# Reading edits at a nanobody interface with YunG

The target is YunG from Gammaproteobacteria, possibly a single domain of the protein: MKPSIDDVLKALQESWSLESTEEPENWTPSNPSRGQCGISSLIINDYFGGKLVLWKVFLRGEQVGFHYSNELPGGTPFDSTGDQFWESEELKEPSPFERPDKPPKNGAERYLNLSNLVRSKLENYRAEVKVST

The starting binder is a nanobody: ELQLVESGGGLVQAGGSLTVSCAASGFDLGLYTMGWSRQAPGKERELVAYIKSGGGTRYEDTVKGRFTISRDNAKNTLYLQMNSLKPEDTAMYYCARILGTRKPADYWGQGTQVTVSG

In silico complex, binder last:
């Protein structure tokens, strides 16, 4: 049974933690998507395919980093972690690309752990539906 | 198919209050950053308020203290309570789903007209 994009987004939001972020110094419970964009975009791609999208992150006119989001099949943009940014941060220059065949060099363990949590959440959602019917 | 349908607009006197609503279908609005934008005649559309999936809210400076954004996730509905309305608040008001706090909305409704007369 294929989960909806809302199901996967909900599972991500319920699974993001200090262990899954690549920015533990900037992560808070009130901003749980912070530092999660790389592995979250891979998980969205696992379920729905399409392309990844690379962005440049600017602070006061200076590039300070990168951000990842998705382009779903058919070209629809989707950004599960786009709400993470502080008001002074700007995203520019989106560049779609094909997901590499290799596993991620950085964050492979965080990716696998988050992916397992998402899968468990999705299975629990299916079990809750069966019980209530 | 995703839909956003605004309602509740109308004519109101300066100093009055009005609540506009936005019914969402095809997605769970509680998972997304949702916002209200407005477009006055001859002006660009501007984001006036948004609410993040976690409940955090932000307001454009000219509406702070007068406007309140909220939502009812059980009804899949977004609200904008507008108090102390001024003629310069006259605009078409659009409900929006926002892909990031500083990015353009990826979905709009048809809008609901708010007209504030002196």
């Amino acid at each position: 049974m294929k989960p909806s994009i809302d199901d996967v987004l909900k599972a991500l939001q319920e699974s993001w933690s200090l262990e899954s972020t690549e920015e533990p110094e900037n992560w808070t419970p009130s901003n749980p998507s912070r530092g999660q964009c790389g592995i979250s975009s891979l998980i969205i791609n696992d379920y729905f395919g399409g392309k990844l999208v690379l962005w440049k992150v600017f602070l006061r006119g200076e590039q300070v980093g990168f951000h990842y989001s998705n382009e779903l099949p058919g070209g629809t943009p989707f950004d599960s972690t786009g709400d993470q940014f502080w008001e002074s941060e700007e995203l520019k220059e989106p560049s779609p690309f094909e997901r590499p065949d290799k596993p991620p060099k950085n964050g492979a363990e965080r990716y696998l752990n988050l992916s397992n949590l998402v899968r468990s959440k999705l299975e629990n959602y299916r079990a809750e539906v069966k019980v209530s019917t | 198919e995703l839909q956003l349908v605004e309602s509740g607009g109308g004519l109101v006197q300066a100093g009055g209050s009005l609540t506009v609503s936005c019914a969402a279908s095809g997605f769970d609005l509680g998972l997304y950053t949702m916002g209200w934008s407005r477009q006055a005649p001859g002006k660009e559309r501007e984001l006036v308020a948004y609410i993040k999936s976690g409940g955090g809210t932000r307001y454009e400076d000219t509406v702070k203290g007068r406007f309140t954004i909220s939502r009812d996730n059980a009804k899949n509905t977004l609200y904008l309570q507008m108090n102390s309305l001024k003629p310069e608040d006259t605009a078409m008001y659009y409900c929006a789903r926002i892909l990031g706090t500083r990015k353009p909305a990826d979905y709009w409704g048809q809008g609901t007209q708010v007209t504030v007369s002196g």

Everything said here about contacts and binding comes from computed structures, with nothing measured. Residues are numbered sequentially along each chain, without an antibody numbering scheme.

The site on YunG includes a helix bearing D6, L9, K10 and Q13, strand residues W55, P77, F78 and L91, and loops carrying P32 and the stretch from D79 to E87. In the starting design, the binder's CDR1 loop lies against the helix, CDR2 meets target D83 and E87, and CDR3 spans the strands and the neighbouring loop. Each mutant is compared with its parent, the best design up to that point.

## CDR1 and CDR2 at the helix and acidic loop

D28I/R58G is expected to enhance affinity. In CDR1, I28 keeps the backbone hydrogen bond to target D6 and now also rests against that residue, plausibly relieving repulsion between two aspartates. In CDR2, glycine gives up the salt bridge from R58 to target E87, while binder S53 gains a hydrogen bond to target D83. Neither edit can be credited alone, and both pass into the new parent.

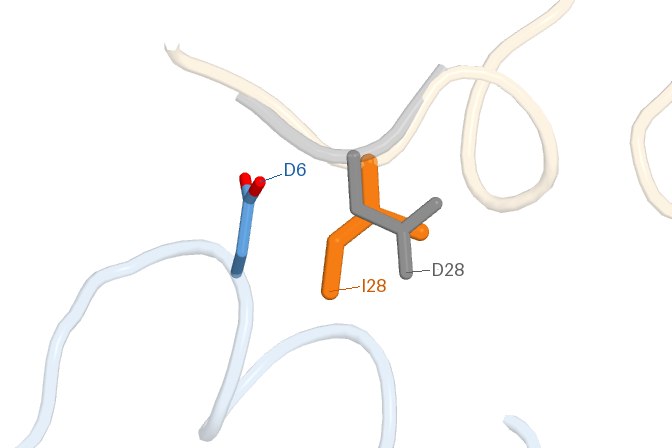
D28I beside target D6, with the old side chain in gray, the new one in orange and target residues in blue. Only one of the repeated predictions is pictured each time, with dashes for its possible hydrogen bonds; the text counts only contacts that most of the models share.

Y50R/S53E, both in CDR2, is predicted to be very harmful. In the parent, Y50 hydrogen-bonds to target E87 and S53 to target D83, but the mutant cannot be placed reliably on YunG. A glutamate next to D83 may be repelled, although the loss of the tyrosine could matter as much.

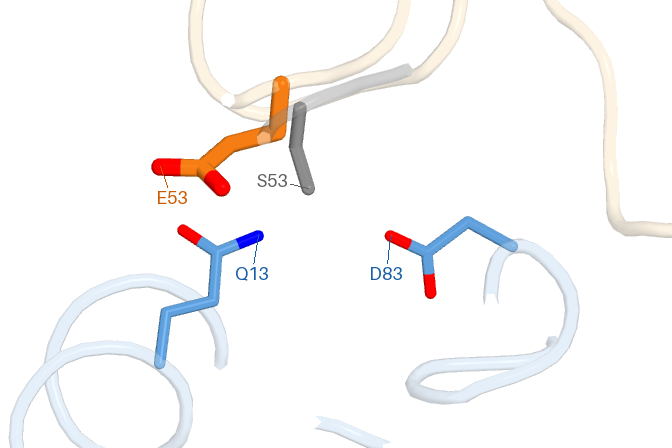
S53E with target Q13 and D83.

With I28V/S53M, predicted affinity is lower. V28 makes the same kinds of contact with target D6 as isoleucine does. M53 trades serine's hydrogen bond for contact with target Q13, W16, P32 and D83. That trade is a plausible cause, though it is not tested alone. Touching more of the target does not by itself make a better design.

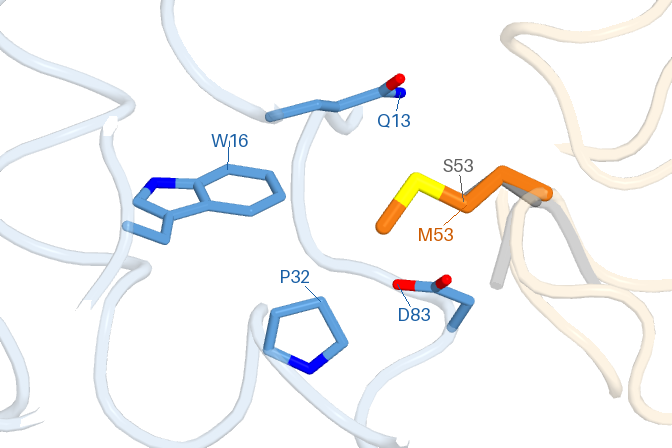
S53M among target Q13, W16, P32 and D83.

Computed binding goes down sharply with Y32D in CDR1. The parent's tyrosine hydrogen-bonds to target D6 and lies against D6, L9 and F78, whereas the mutant has no dependable bound arrangement. Aspartate is probably too short to fill the tyrosine's place, and it brings a negative charge close to another.

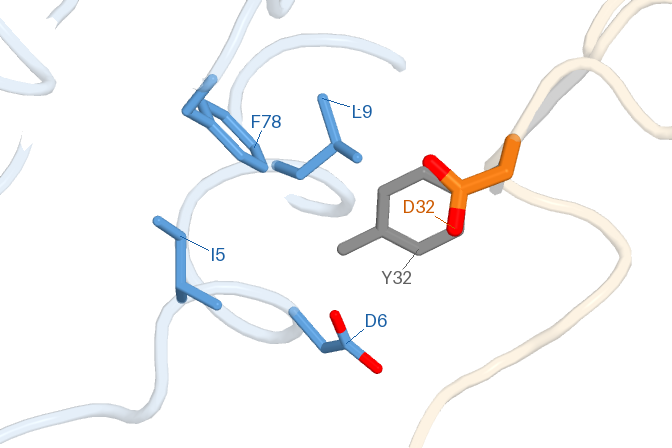
Y32D laid onto the parent's pose, with target I5, D6, L9 and F78.

## CDR3 and CDR2 along the strands and loops

G58R/R102Y is expected to enhance affinity greatly. R58 restores the salt bridge to target E87. In CDR3, R102 had leaned on E87 and bonded to its backbone. Y102 instead nestles among target W55, G82, F85 and L91 and hydrogen-bonds to D79, chemistry that suits an aromatic ring with a polar tip.

Nearby, binder L99 gains contact with target F78, and binder T101 gains a backbone-to-backbone hydrogen bond with target G82 and contact with D83. Binder S53 loses its bond to D83. The two edits share the credit and are carried forward together.

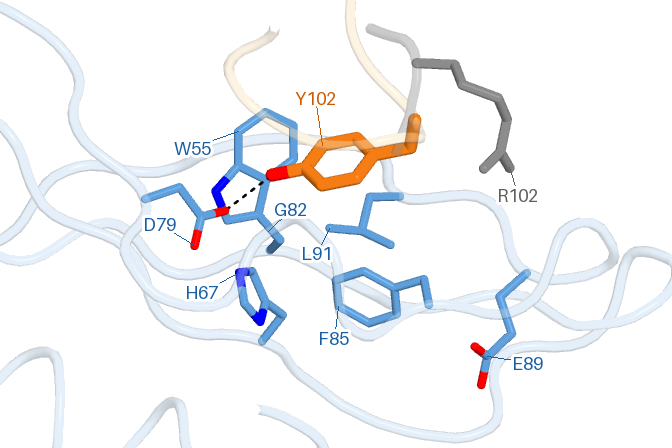
R102Y with target W55, H67, D79, G82, F85, E89 and L91.

Predicted affinity is much lower for L99F/T101L. In the parent's CDR3, L99 sits against target P77, F78 and D79, while T101 touches target D83 and bonds to the backbone of G82. The mutant yields no trustworthy complex. Both replacements are bulkier and may crowd a loop that lies close to the target.

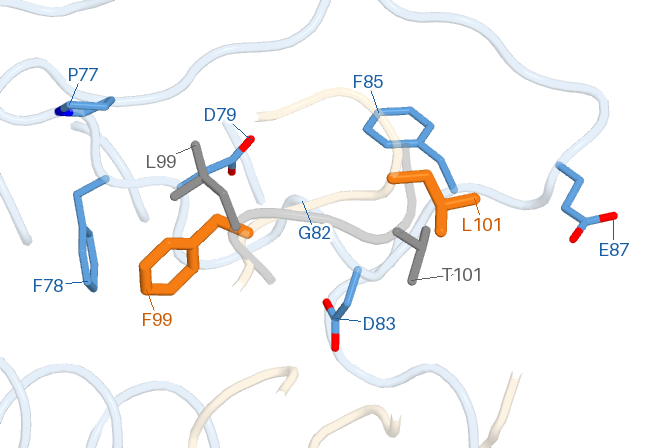
L99F/T101L with target P77, F78, D79, G82, D83, F85 and E87.

G54T, in CDR2, is predicted to be helpful. Glycine makes no lasting contact here, while threonine reaches target P32. Its methyl group plausibly suits the nonpolar proline ring. Because this is a single edit, the gain belongs to it, and T54 joins the parent.

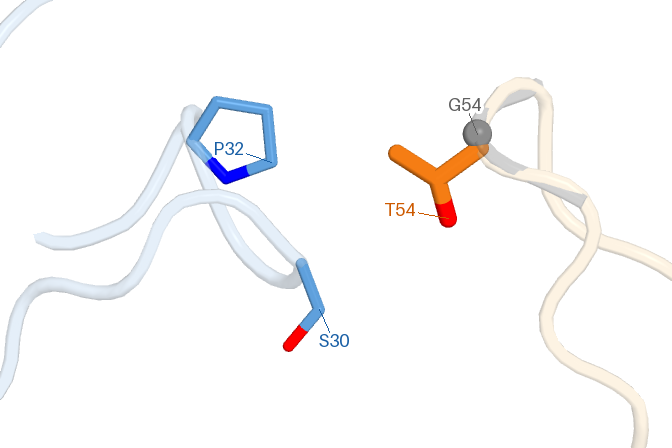
G54T beside target S30 and P32.

## CDR1 on the helix, CDR3 on the strands

L31H/T33V is expected to reduce affinity severely. Binder L31 lies along target D6, L9 and K10, with a backbone hydrogen bond to Q13, whereas binder T33 only grazes target D83. The mutant's placement is uncertain. Histidine may fit the helix less well than leucine, but an effect of V33 on the shape of CDR1 cannot be excluded.

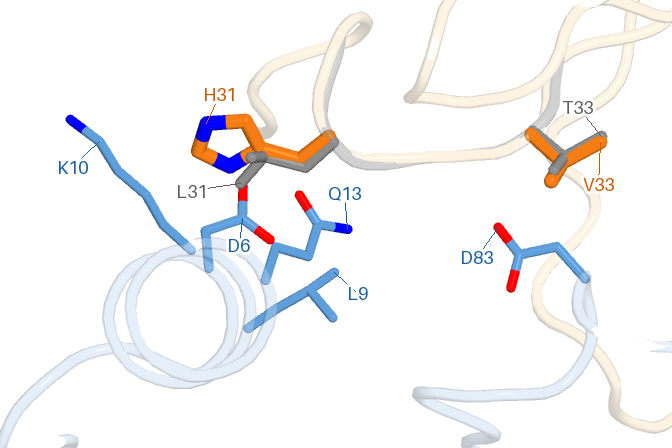
L31H/T33V laid onto the parent's pose, with target D6, L9, K10, Q13 and D83.

For I28T/G100F, computed binding goes far down. T28 keeps the backbone bond to target D6 but loses isoleucine's packing. In CDR3, G100 only skims target G82, and phenylalanine does little more at G82 and D83. Although binder T101 gains contact with target W55, it loses its backbone bond to G82. Binder L99 also leaves target F78, and binder Y102 loses its bond to target D79. The added ring may distort CDR3, though either edit could contribute.

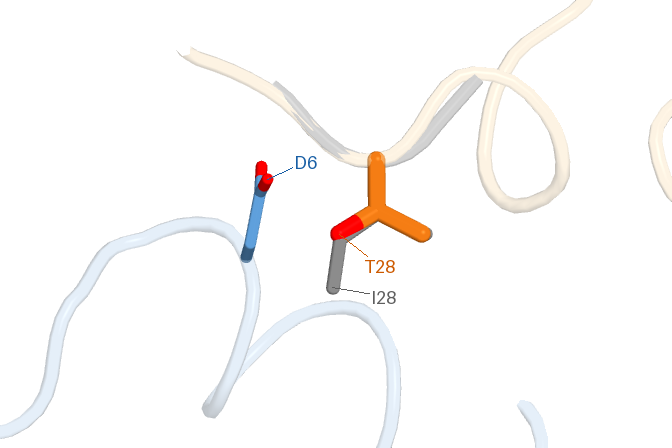
I28T beside target D6.

L99R is predicted to be strongly harmful. Leucine covers target P77 and F78, while arginine retains only P77. Further along CDR3, T101 loses its backbone bond to target G82, and Y102 loses both its bond to target D79 and its contact with G82. A compact nonpolar side chain at 99 appears to help seat the rest of the loop.

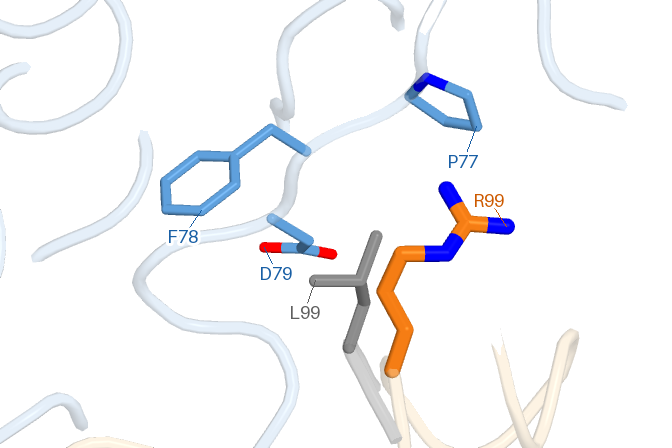
L99R with target P77, F78 and D79.

## Around target E87 and the helix face

R58Y/K103T gives a much lower predicted affinity. Y58 still touches target E87 but cannot form a salt bridge. K103, in CDR3, only brushes target W55 and P77 in this parent, and threonine makes no consistent contact. Binder Y102 also loses its hold on target W55, D79 and G82. The cost could come from the missing charge pair, a shifted CDR3 or both.

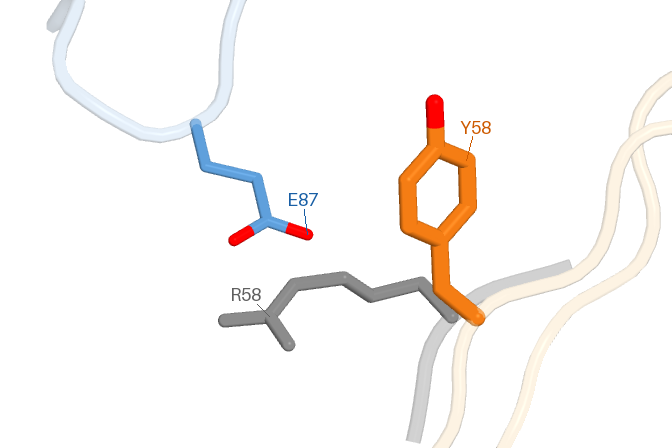
R58Y beside target E87.

Computed binding drops steeply with L31Y/S53R. The edits replace the leucine on the target helix and a serine that now has only marginal contact with target Q13 and D83. No convincing bound structure emerges. The larger side chains may not fit, but there are no new contacts to show which is responsible.

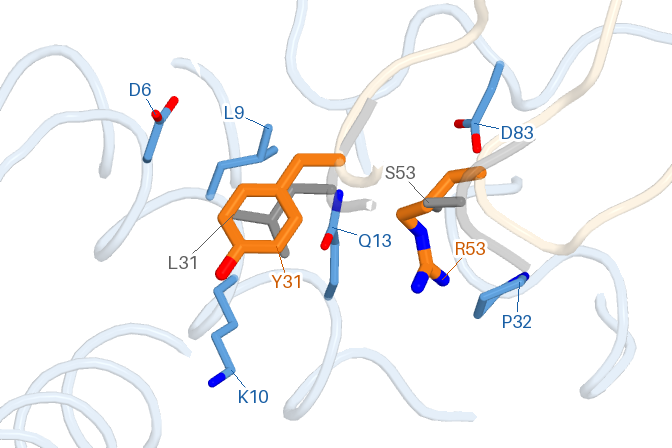
L31Y/S53R with target D6, L9, K10, Q13, P32 and D83.

Y32F is expected to reduce affinity greatly. Phenylalanine keeps the ring that meets target L9 and F78 in the parent and lacks only the hydroxyl that bonds to target D6, yet the binder no longer settles into a reliable position. Taken with Y32D, this suggests that the site needs the ring and its hydrogen-bond donor together.

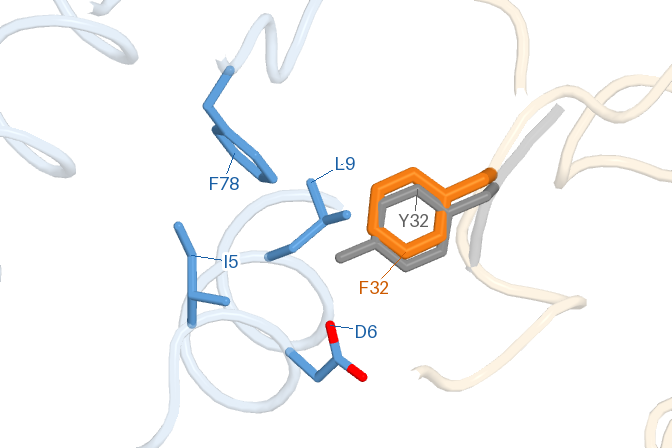
Y32F with target I5, D6, L9 and F78.

## The loops bearing target P32 and D79

Predicted affinity is lower with T54L. Leucine keeps threonine's contact with target P32 and adds S30, so the contacts alone do not explain the decline. A smaller, branched side chain may simply suit this part of CDR2 better.

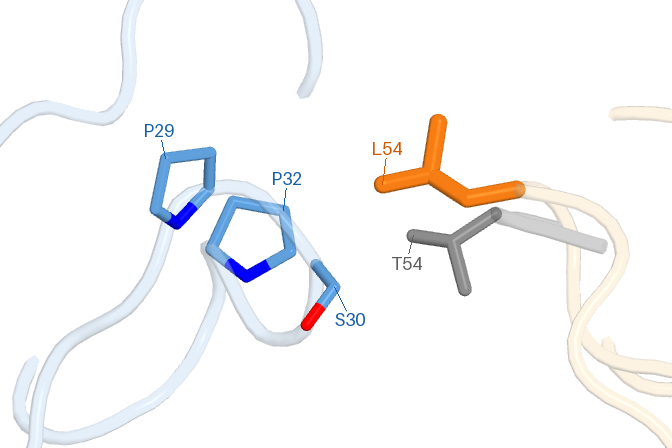
T54L with target P29, S30 and P32.

Y102F is predicted to be harmful. Without the hydroxyl, the hydrogen bond to target D79 is gone. The ring leaves target W55, G82 and L91 and lies against F85, W86 and E87, while binder L99 loses contact with target F78. The hydroxyl therefore seems to help position the ring as well as supplying a bond.

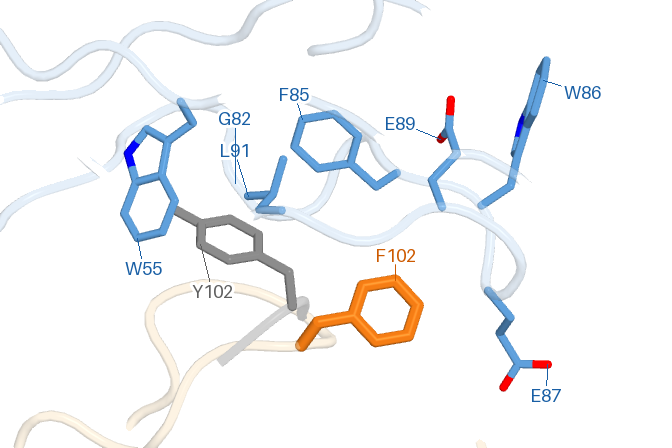
Y102F with target W55, G82, F85, W86, E87, E89 and L91.

## The helix and the loops beside it

L31S/T101N sends computed binding far down. The parent's L31 covers target D6, L9 and K10, and its T101 pairs with the backbone of target G82. The mutant's orientation is too uncertain to assign contacts. Serine probably offers too little nonpolar surface, and asparagine may alter the CDR3 backbone, but their effects cannot be separated.

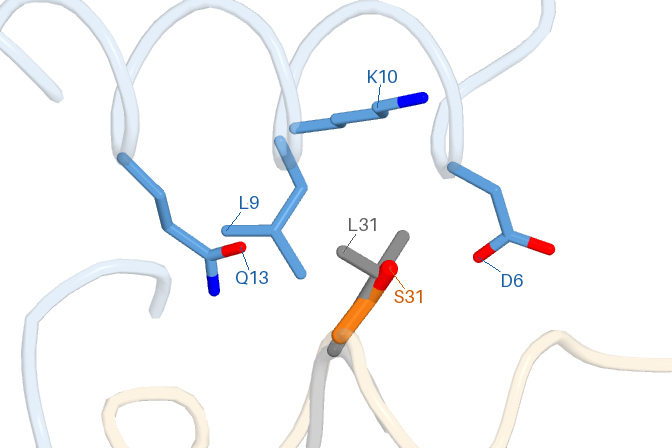
L31S with target D6, L9, K10 and Q13.

T54N is expected to reduce affinity substantially. Asparagine exchanges contact with target P32 for a hydrogen bond to the backbone of target S30. Over in CDR3, T101 loses its bond to target G82, and Y102 loses its bond to target D79 and its contact with G82. The new bond may favor a slightly different seating of the binder, at the expense of CDR3.

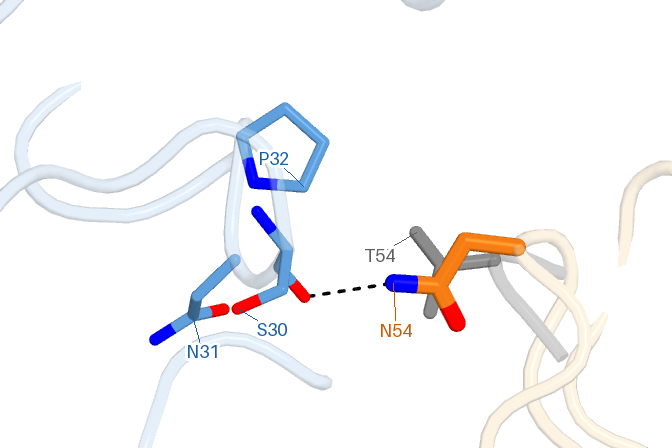
T54N with target S30, N31 and P32.

With L31Q, predicted affinity is far lower. Leucine's fit against target D6, L9 and K10 gives way to a complex that cannot be modelled with confidence. This mutant isolates position 31, and it agrees with the paired edits to histidine, tyrosine and serine: the helix face appears to prefer an aliphatic side chain of leucine's size.

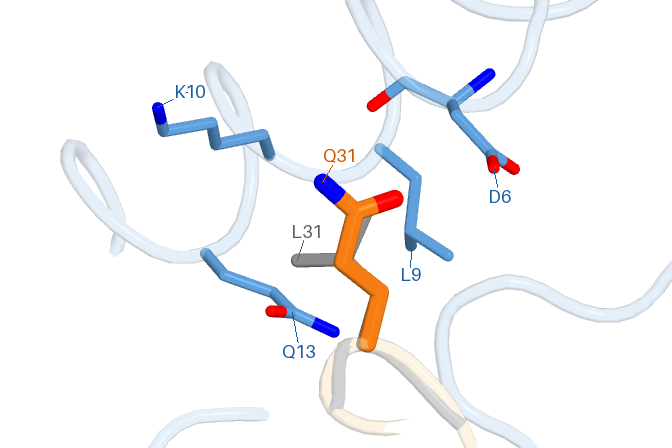
L31Q laid onto the parent's pose, with target D6, L9, K10 and Q13.

## The whole interface

The best design overall carries D28I/G54T/R102Y, and its predicted affinity is far higher than that of the start: ELQLVESGGGLVQAGGSLTVSCAASGFILGLYTMGWSRQAPGKERELVAYIKSTGGTRYEDTVKGRFTISRDNAKNTLYLQMNSLKPEDTAMYYCARILGTYKPADYWGQGTQVTVSG

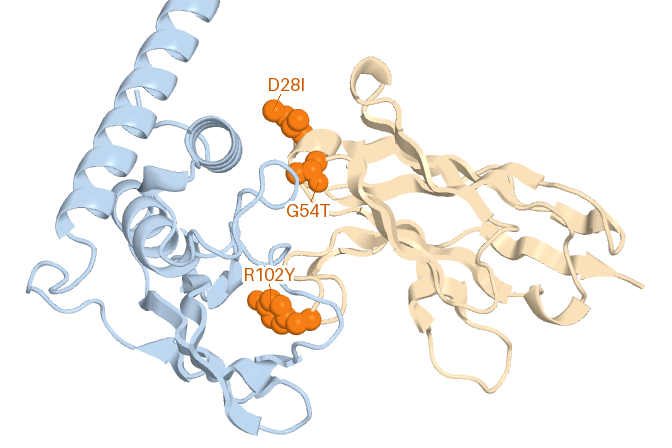
The final complex, with the target in pale blue, the binder in pale orange and the side chains that differ from the start as orange spheres.

At the target helix, the predictions favor leucine at binder position 31 and tyrosine at 32. Together they cover target L9 and its neighbours, and the tyrosine hydrogen-bonds to target D6. Isoleucine at binder position 28 adds packing there, although it is only ever changed alongside another edit.

In CDR3, they favor tyrosine at 102, with its ring among target W55, G82, F85 and L91 and its hydroxyl at D79. Binder L99 supplies nonpolar contact with target P77 and F78, and the small G100 and T101 plausibly let the binder's backbone approach target G82.

In CDR2, they favor threonine at 54 against target P32, over glycine, leucine or asparagine. The best design also keeps binder K52 at target D83 and binder R58 at target E87. Positive charge suits this acidic loop, but K52 is never varied, and R58 is never tested alone.

The predictions argue against removing either tyrosine's hydroxyl, putting a polar or charged residue in place of either leucine, and, less certainly, adding bulk at binder positions 53, 100 or 101. They also disfavor edits that gain a local contact while CDR3 loses its hydrogen bonds to target D79 and G82.